The target is a (2Fe-2S) ferredoxin domain-containing protein from Bradyrhizobium, and the binder is a nanobody.

Target sequence: MALPSIVRPRRAAPVLVCRKCLKRSDDPKAFRKAIKHALRPEDDRGSGPREKPARIVMTSCFGLCPKRAVVVTGGVRAQRGEYVLVSDTQDIPGALALLRDDQNKSS

Starting nanobody: QVQLVESGGGLVQAGGSLRLSCAASRYLSDSYNVAWFRRAPGKEREFVAAINLRRGNTYYADSVKGRFTISRDHAKNTVSLQMNSLRPEDTAVYYCAIQDSDIIVIGASAFDYWGQGTRVTVSA

In silico complex, binder last:
């Protein structure tokens, strides 16, 4: 009988996006494209990050169904039950930074 | 650094209305998001509504959508929560909180300054 195991892939924690919120947004395709673009390593030639970029994972409703925003979470914020509300695609880089950075301490 | 004071709580019958106000000790610049949270007896704080002051966007928990309205009064430097069609399950202490962020993050730990709360009791 095999026991469950933990695997740690070399990939950044997933970005979780509410499917329903995204479908209701003005331009779901543009939104997904902007997230994918912003997830690309900024230095894709530099120090050669060991970690692959995060994947976008579409989820069911988080219980927050705003009409004019897409609900996004991930990383430490998901662990704390925190959700970023993205009203405009120009906010996507800032929203993704909030998923990685709000007091994620290396220790 | 910023003090928040809620007012407008009280006792109301089911189906009734109340209007809560959140006053700040300093001008609330457009860099703030303002939210209302509530805590029912024996439960954790839950999100109710939020407003982004710069853009005017508003957000609501599913449980209050269509019944509650958050709004800002620029002249009085206040944020209000109009609560209509109140139900006994809306009984809670209501808290106003602010967050200094361009992008709103929902979650009690994401808010920096909190009021002391105002009690709302909805009787059957």

Numbering is sequential along each chain, with no antibody scheme. The site centers on target residues Y83 to S87, flanked by a loop carrying L64 and P66 and a helix carrying D91 to L98. Every structure and outcome here is a prediction, with no measured affinity behind it. Each round mutates the template, our best nanobody so far.

## Round 1: G107R

We begin in CDR3 with G107R, and predicted affinity decreases. The glycine only brushes target G81 and E82, and with arginine the nanobody cannot be placed reliably. A nearby acid might seem inviting, but there may be no room for a side chain. We keep the starting template.

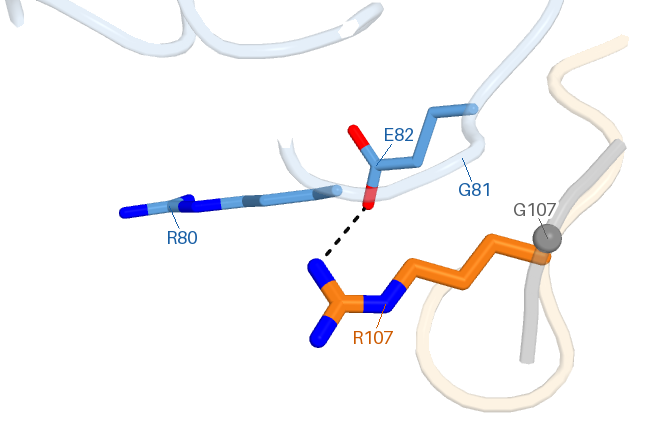
G107R, with the old residue in gray, the new in orange, and target R80, G81 and E82 in blue. These views use one predicted model apiece and draw its polar contacts as dashes; a bond that most other predictions lack is treated as absent in the text.

## Round 2: I106E

Next door, I106E is a poorer predicted binder. The isoleucine rests against target L64 and L85, while its backbone hydrogen-bonds to that of Y83. The variant has no dependable structure, but burying a charge between two leucines is plausibly costly. I106 stays.

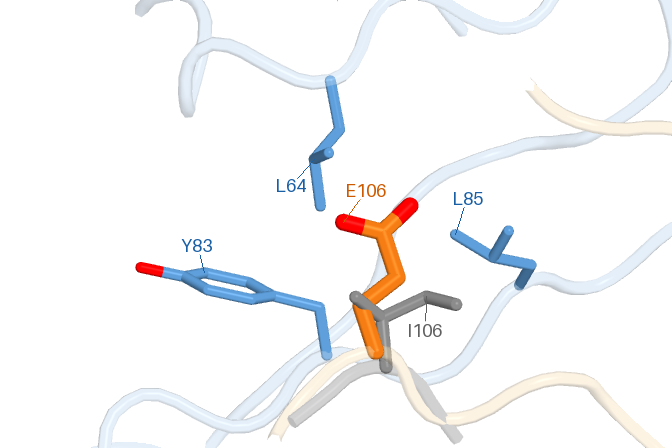
I106E overlaid on the template pose, with target L64, Y83 and L85.

## Round 3: S109K

S109K, also in CDR3, gives a predicted gain. Serine hydrogen-bonds to target E82, whereas lysine hardly touches it. Opposite charges attract without close contact, which may explain why the lost bond is affordable. K109 joins the template.

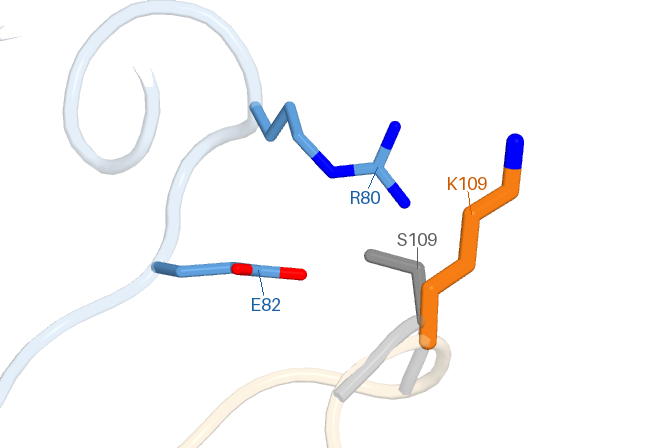
S109K beside target R80 and E82.

## Round 4: K109Y

At the same position, K109Y brings a large predicted loss. Lysine sits loosely by target E82, while the tyrosine variant finds no convincing placement. Perhaps this spot accepts a small polar group and prefers a flexible cation, but cannot fit a rigid ring. We keep lysine.

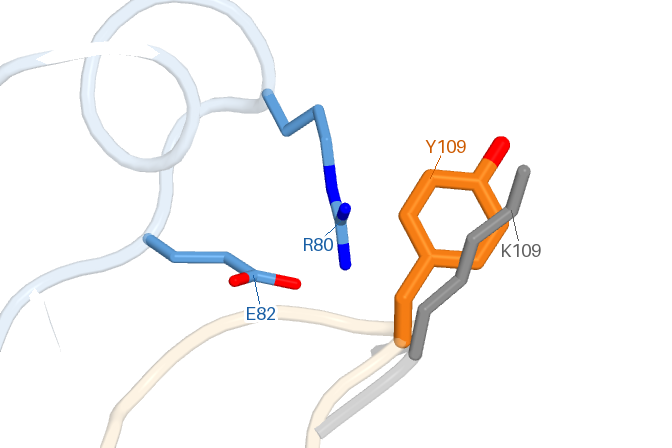
K109Y beside target R80 and E82.

## Round 5: S101R

With S101R in CDR3, the modelled interface improves. Serine only grazes target L98 and K105. Arginine reaches the target's D102 to form a salt bridge, which may outweigh its closeness to the positive target R77.

Elsewhere, nanobody D62 gains packing and a backbone hydrogen bond with target G63. Nanobody V105 moves from target R77 to E82, and nanobody I106 loses contact with target L64. We carry R101 forward.

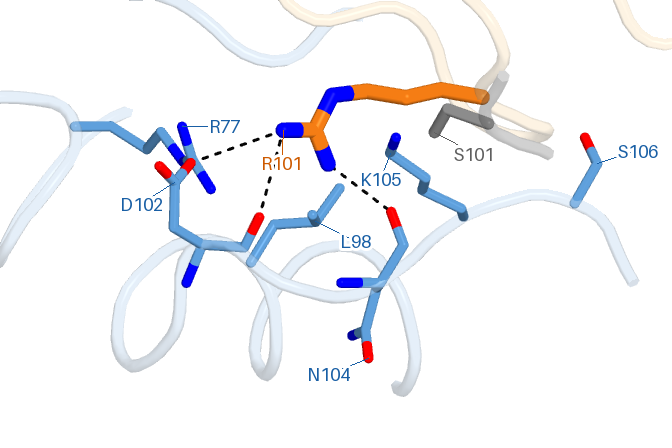
S101R among target R77, L98, D102 and K105.

## Round 6: I106W

I106W is strongly disfavored by the calculation. In this template, isoleucine lies against target L85 and retains its backbone bond to Y83. Tryptophan leaves the binding geometry uncertain. It is hydrophobic too, so its bulk is the likely problem, and the template stands.

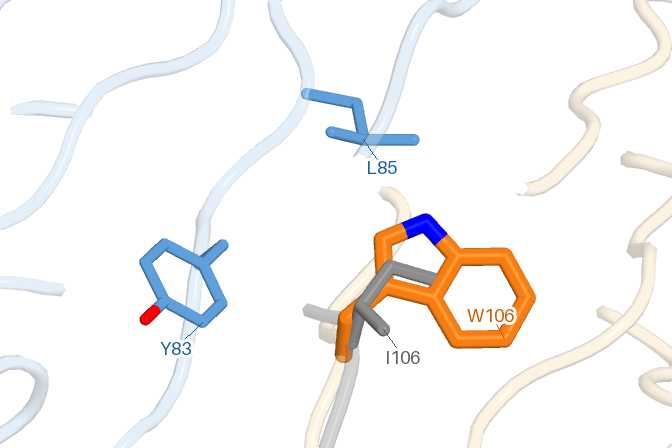
I106W overlaid on the template pose, with target Y83 and L85.

## Round 7: I106R

With I106R, predicted affinity decreases sharply. No trustworthy pose tells us what becomes of the contacts with target Y83 and L85. Both charges and a large aromatic have now fared poorly, suggesting a need for a moderately sized nonpolar side chain. We retain isoleucine.

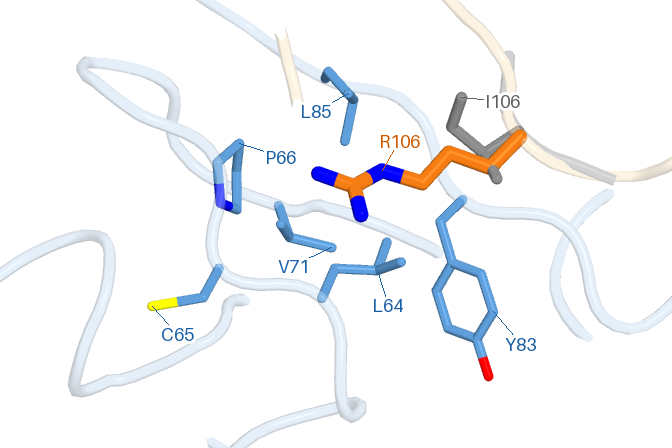
I106R overlaid on the template pose, with target L64, P66, Y83 and L85.

## Round 8: I103L

I103L, in CDR3, is a much poorer predicted binder. Isoleucine nestles against the target helix at D91, G94, A95 and L98, and the leucine variant has no well-defined placement. Leucine is the same size but branches one carbon farther out, so shape appears to matter. I103 remains.

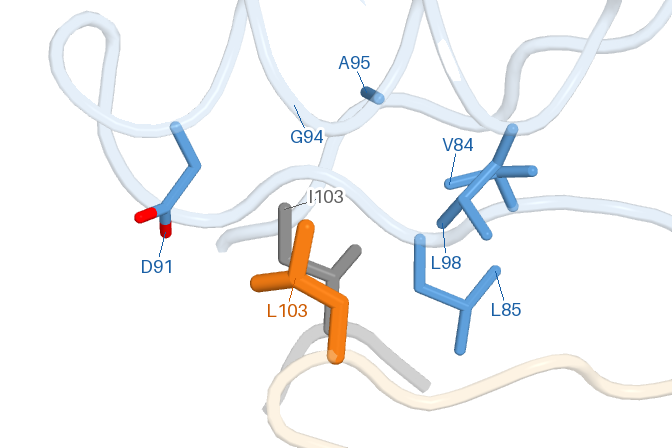
I103L overlaid on the template pose, with target D91, G94, A95 and L98.

## Round 9: R54S

Moving to CDR2, R54S produces a large predicted loss. The arginine has no persistent contact with the target, yet with serine the complex cannot be modelled with confidence. The contacts do not explain this result. We keep R54.

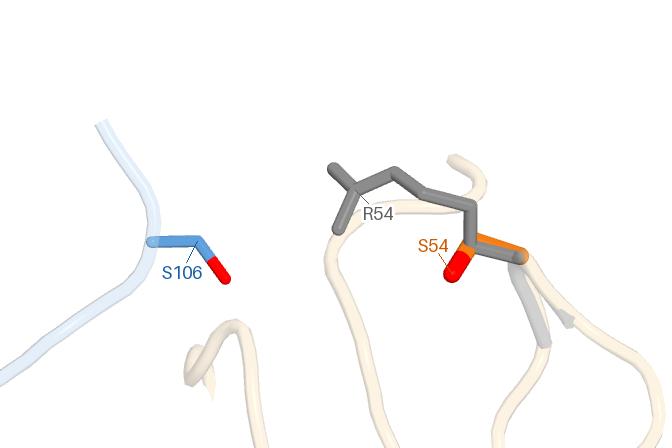
R54S overlaid on the template pose, with target S106.

## Round 10: Y59H

Y59H, also in CDR2, is heavily disfavored by the calculation. Tyrosine covers target P66, A69 and L85 and hydrogen-bonds to S87. The histidine variant's pose is unresolved, but a smaller, more polar ring probably suits this nonpolar patch less well. Tyrosine stays.

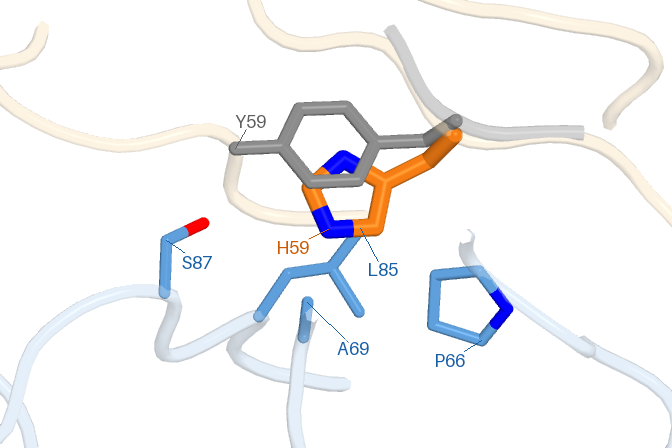
Y59H overlaid on the template pose, with target P66, A69, L85 and S87.

## Round 11: G107S

Back in CDR3, G107S makes predicted affinity decrease steeply. Glycine just skims target E82, and serine yields no reliable arrangement. Since small and large replacements both lose, the loop may need glycine's compactness or its unusual backbone freedom. The template is unchanged.

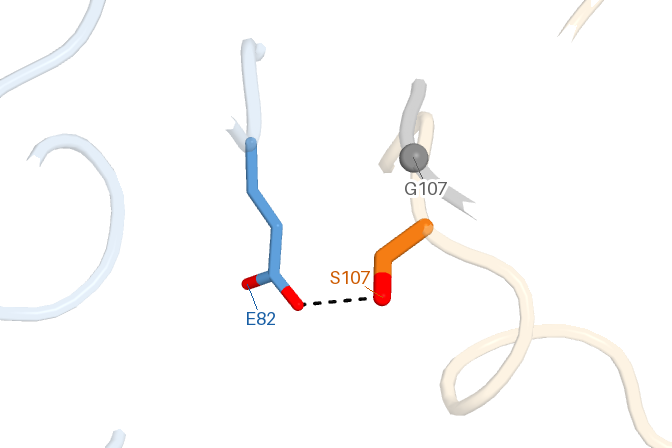
G107S beside target E82.

## Round 12: N52Q

N52Q, in CDR2, gives a large predicted gain. Asparagine has no lasting target contact, and glutamine, one carbon longer, only just reaches target S87. Meanwhile, S87 changes its hydrogen-bond partner from nanobody Y59 to nanobody R55. The benefit may therefore come from rearranged neighbors more than from direct contact. Q52 enters the template.

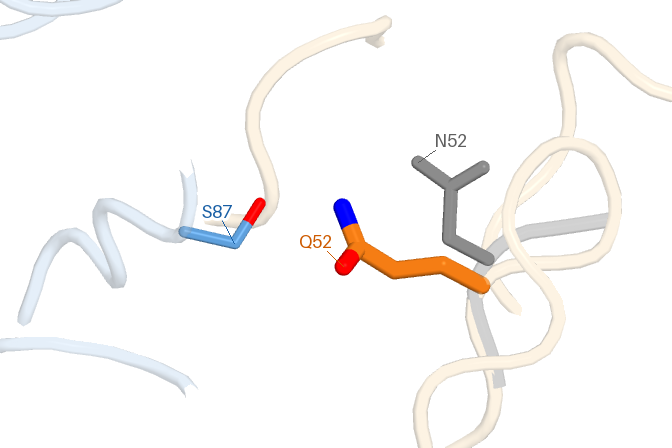
N52Q beside target S87.

## Round 13: R101E

With the charge reversal R101E, the modelled interface deteriorates markedly. In the current template, arginine lies near target R77 without its earlier salt bridge, so an acid might seem a better match. Yet glutamate merely brushes target L98, and the nanobody shifts. Its R55 loses the bond to target S87, and its V105 leaves target E82.

The nanobody's D102 also moves away from the like-charged target D91, apparently without enough benefit to compensate. We keep R101.

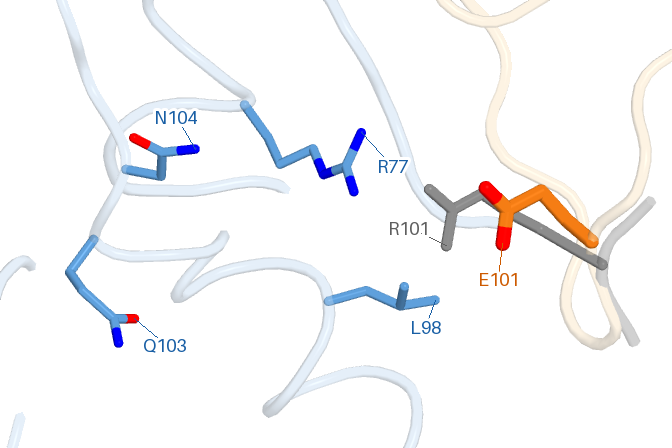
R101E among target R77, L98, Q103 and N104.

## Round 14: Y59L

Y59L is a far poorer predicted binder. Tyrosine contacts target P66, A69 and L85, whereas leucine meets L64, C65 and P66 in a shifted pose. Nanobody I106 loses its packing against target L85, and nanobody D102 again parts from target D91.

Tyrosine no longer bonds to target S87 in this template. Together with the histidine result, that points to its broad aromatic surface as the useful feature. Y59 is retained.

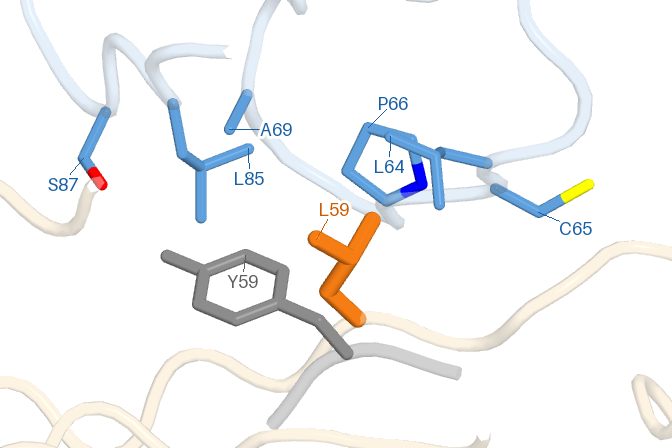
Y59L among target L64, C65, P66, A69, L85 and S87.

## Round 15: I103R

I103R causes a large predicted loss. Isoleucine's fit against target D91, G94, A95 and L98 gives way to an uncertain pose. Arginine could in principle pair with D91, but this result and the leucine one suggest that the mostly nonpolar helix face needs a particular shape. Isoleucine stays.

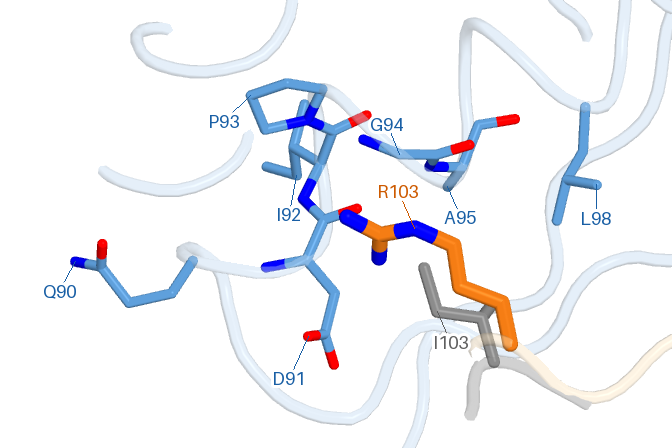
I103R overlaid on the template pose, with target D91, G94, A95 and L98.

## Round 16: I104V

With I104V in CDR3, predicted affinity decreases greatly. Both residues touch target L85 and form a backbone hydrogen bond with it. However, target S87 switches from nanobody R55 back to Y59, and nanobody D102 moves away from target D91. Losing one carbon may loosen the fit, though the direct contacts do not explain so large an effect. We keep I104.

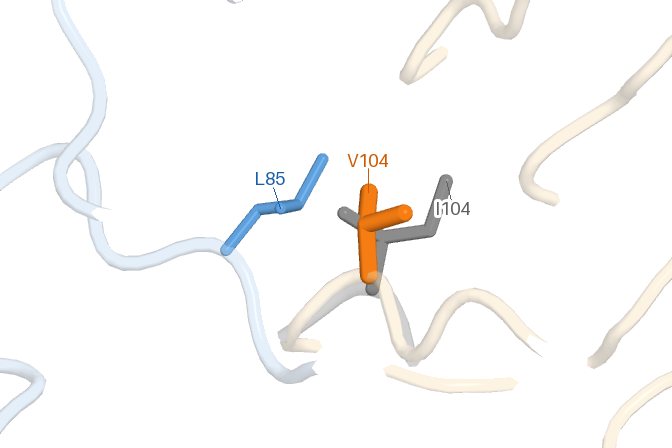
I104V beside target L85.

## What this target wants

The best design is the template from round 12, carrying N52Q+S101R+S109K, and it is a far better predicted binder than the start.

Final nanobody: QVQLVESGGGLVQAGGSLRLSCAASRYLSDSYNVAWFRRAPGKEREFVAAIQLRRGNTYYADSVKGRFTISRDHAKNTVSLQMNSLRPEDTAVYYCAIQDRDIIVIGAKAFDYWGQGTRVTVSA

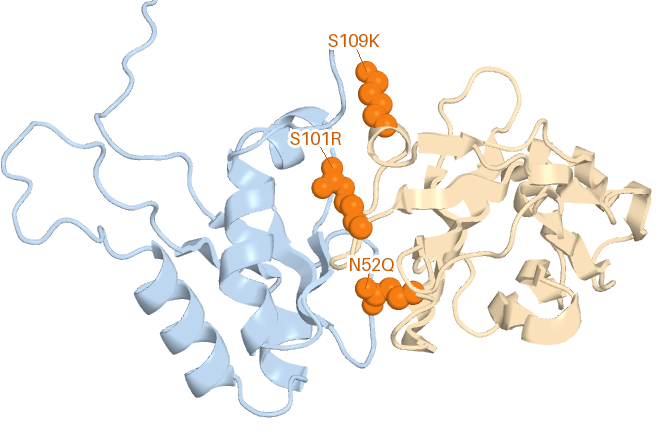
The whole final complex, with the target in pale blue, the nanobody in pale orange, and the side chains changed by N52Q+S101R+S109K as orange spheres.

The predictions favor a CDR3 that pairs its backbone with the target's, through nanobody I104 to target L85 and nanobody I106 to target Y83. They prefer isoleucine at both positions, and also at 103 against the helix. In CDR2, they favor tyrosine at 59 over target P66, A69 and L85. Nanobody R55 adds polar links to target S87 and D91, while framework F47, D62 and K65 meet the target loop around L64, although no round tests these four.

Around that core, the calculation favors a nanobody with glutamine at 52, glycine at 107, and positive side chains at 54, 101 and 109. It disfavors charge at 103 or 106, large rings at 106 or 109, an acid at 101, and smaller residues at 59. Even conservative swaps at 103 and 104 bring large predicted losses, so this surface appears to ask for the shape of a side chain as well as its hydrophobicity.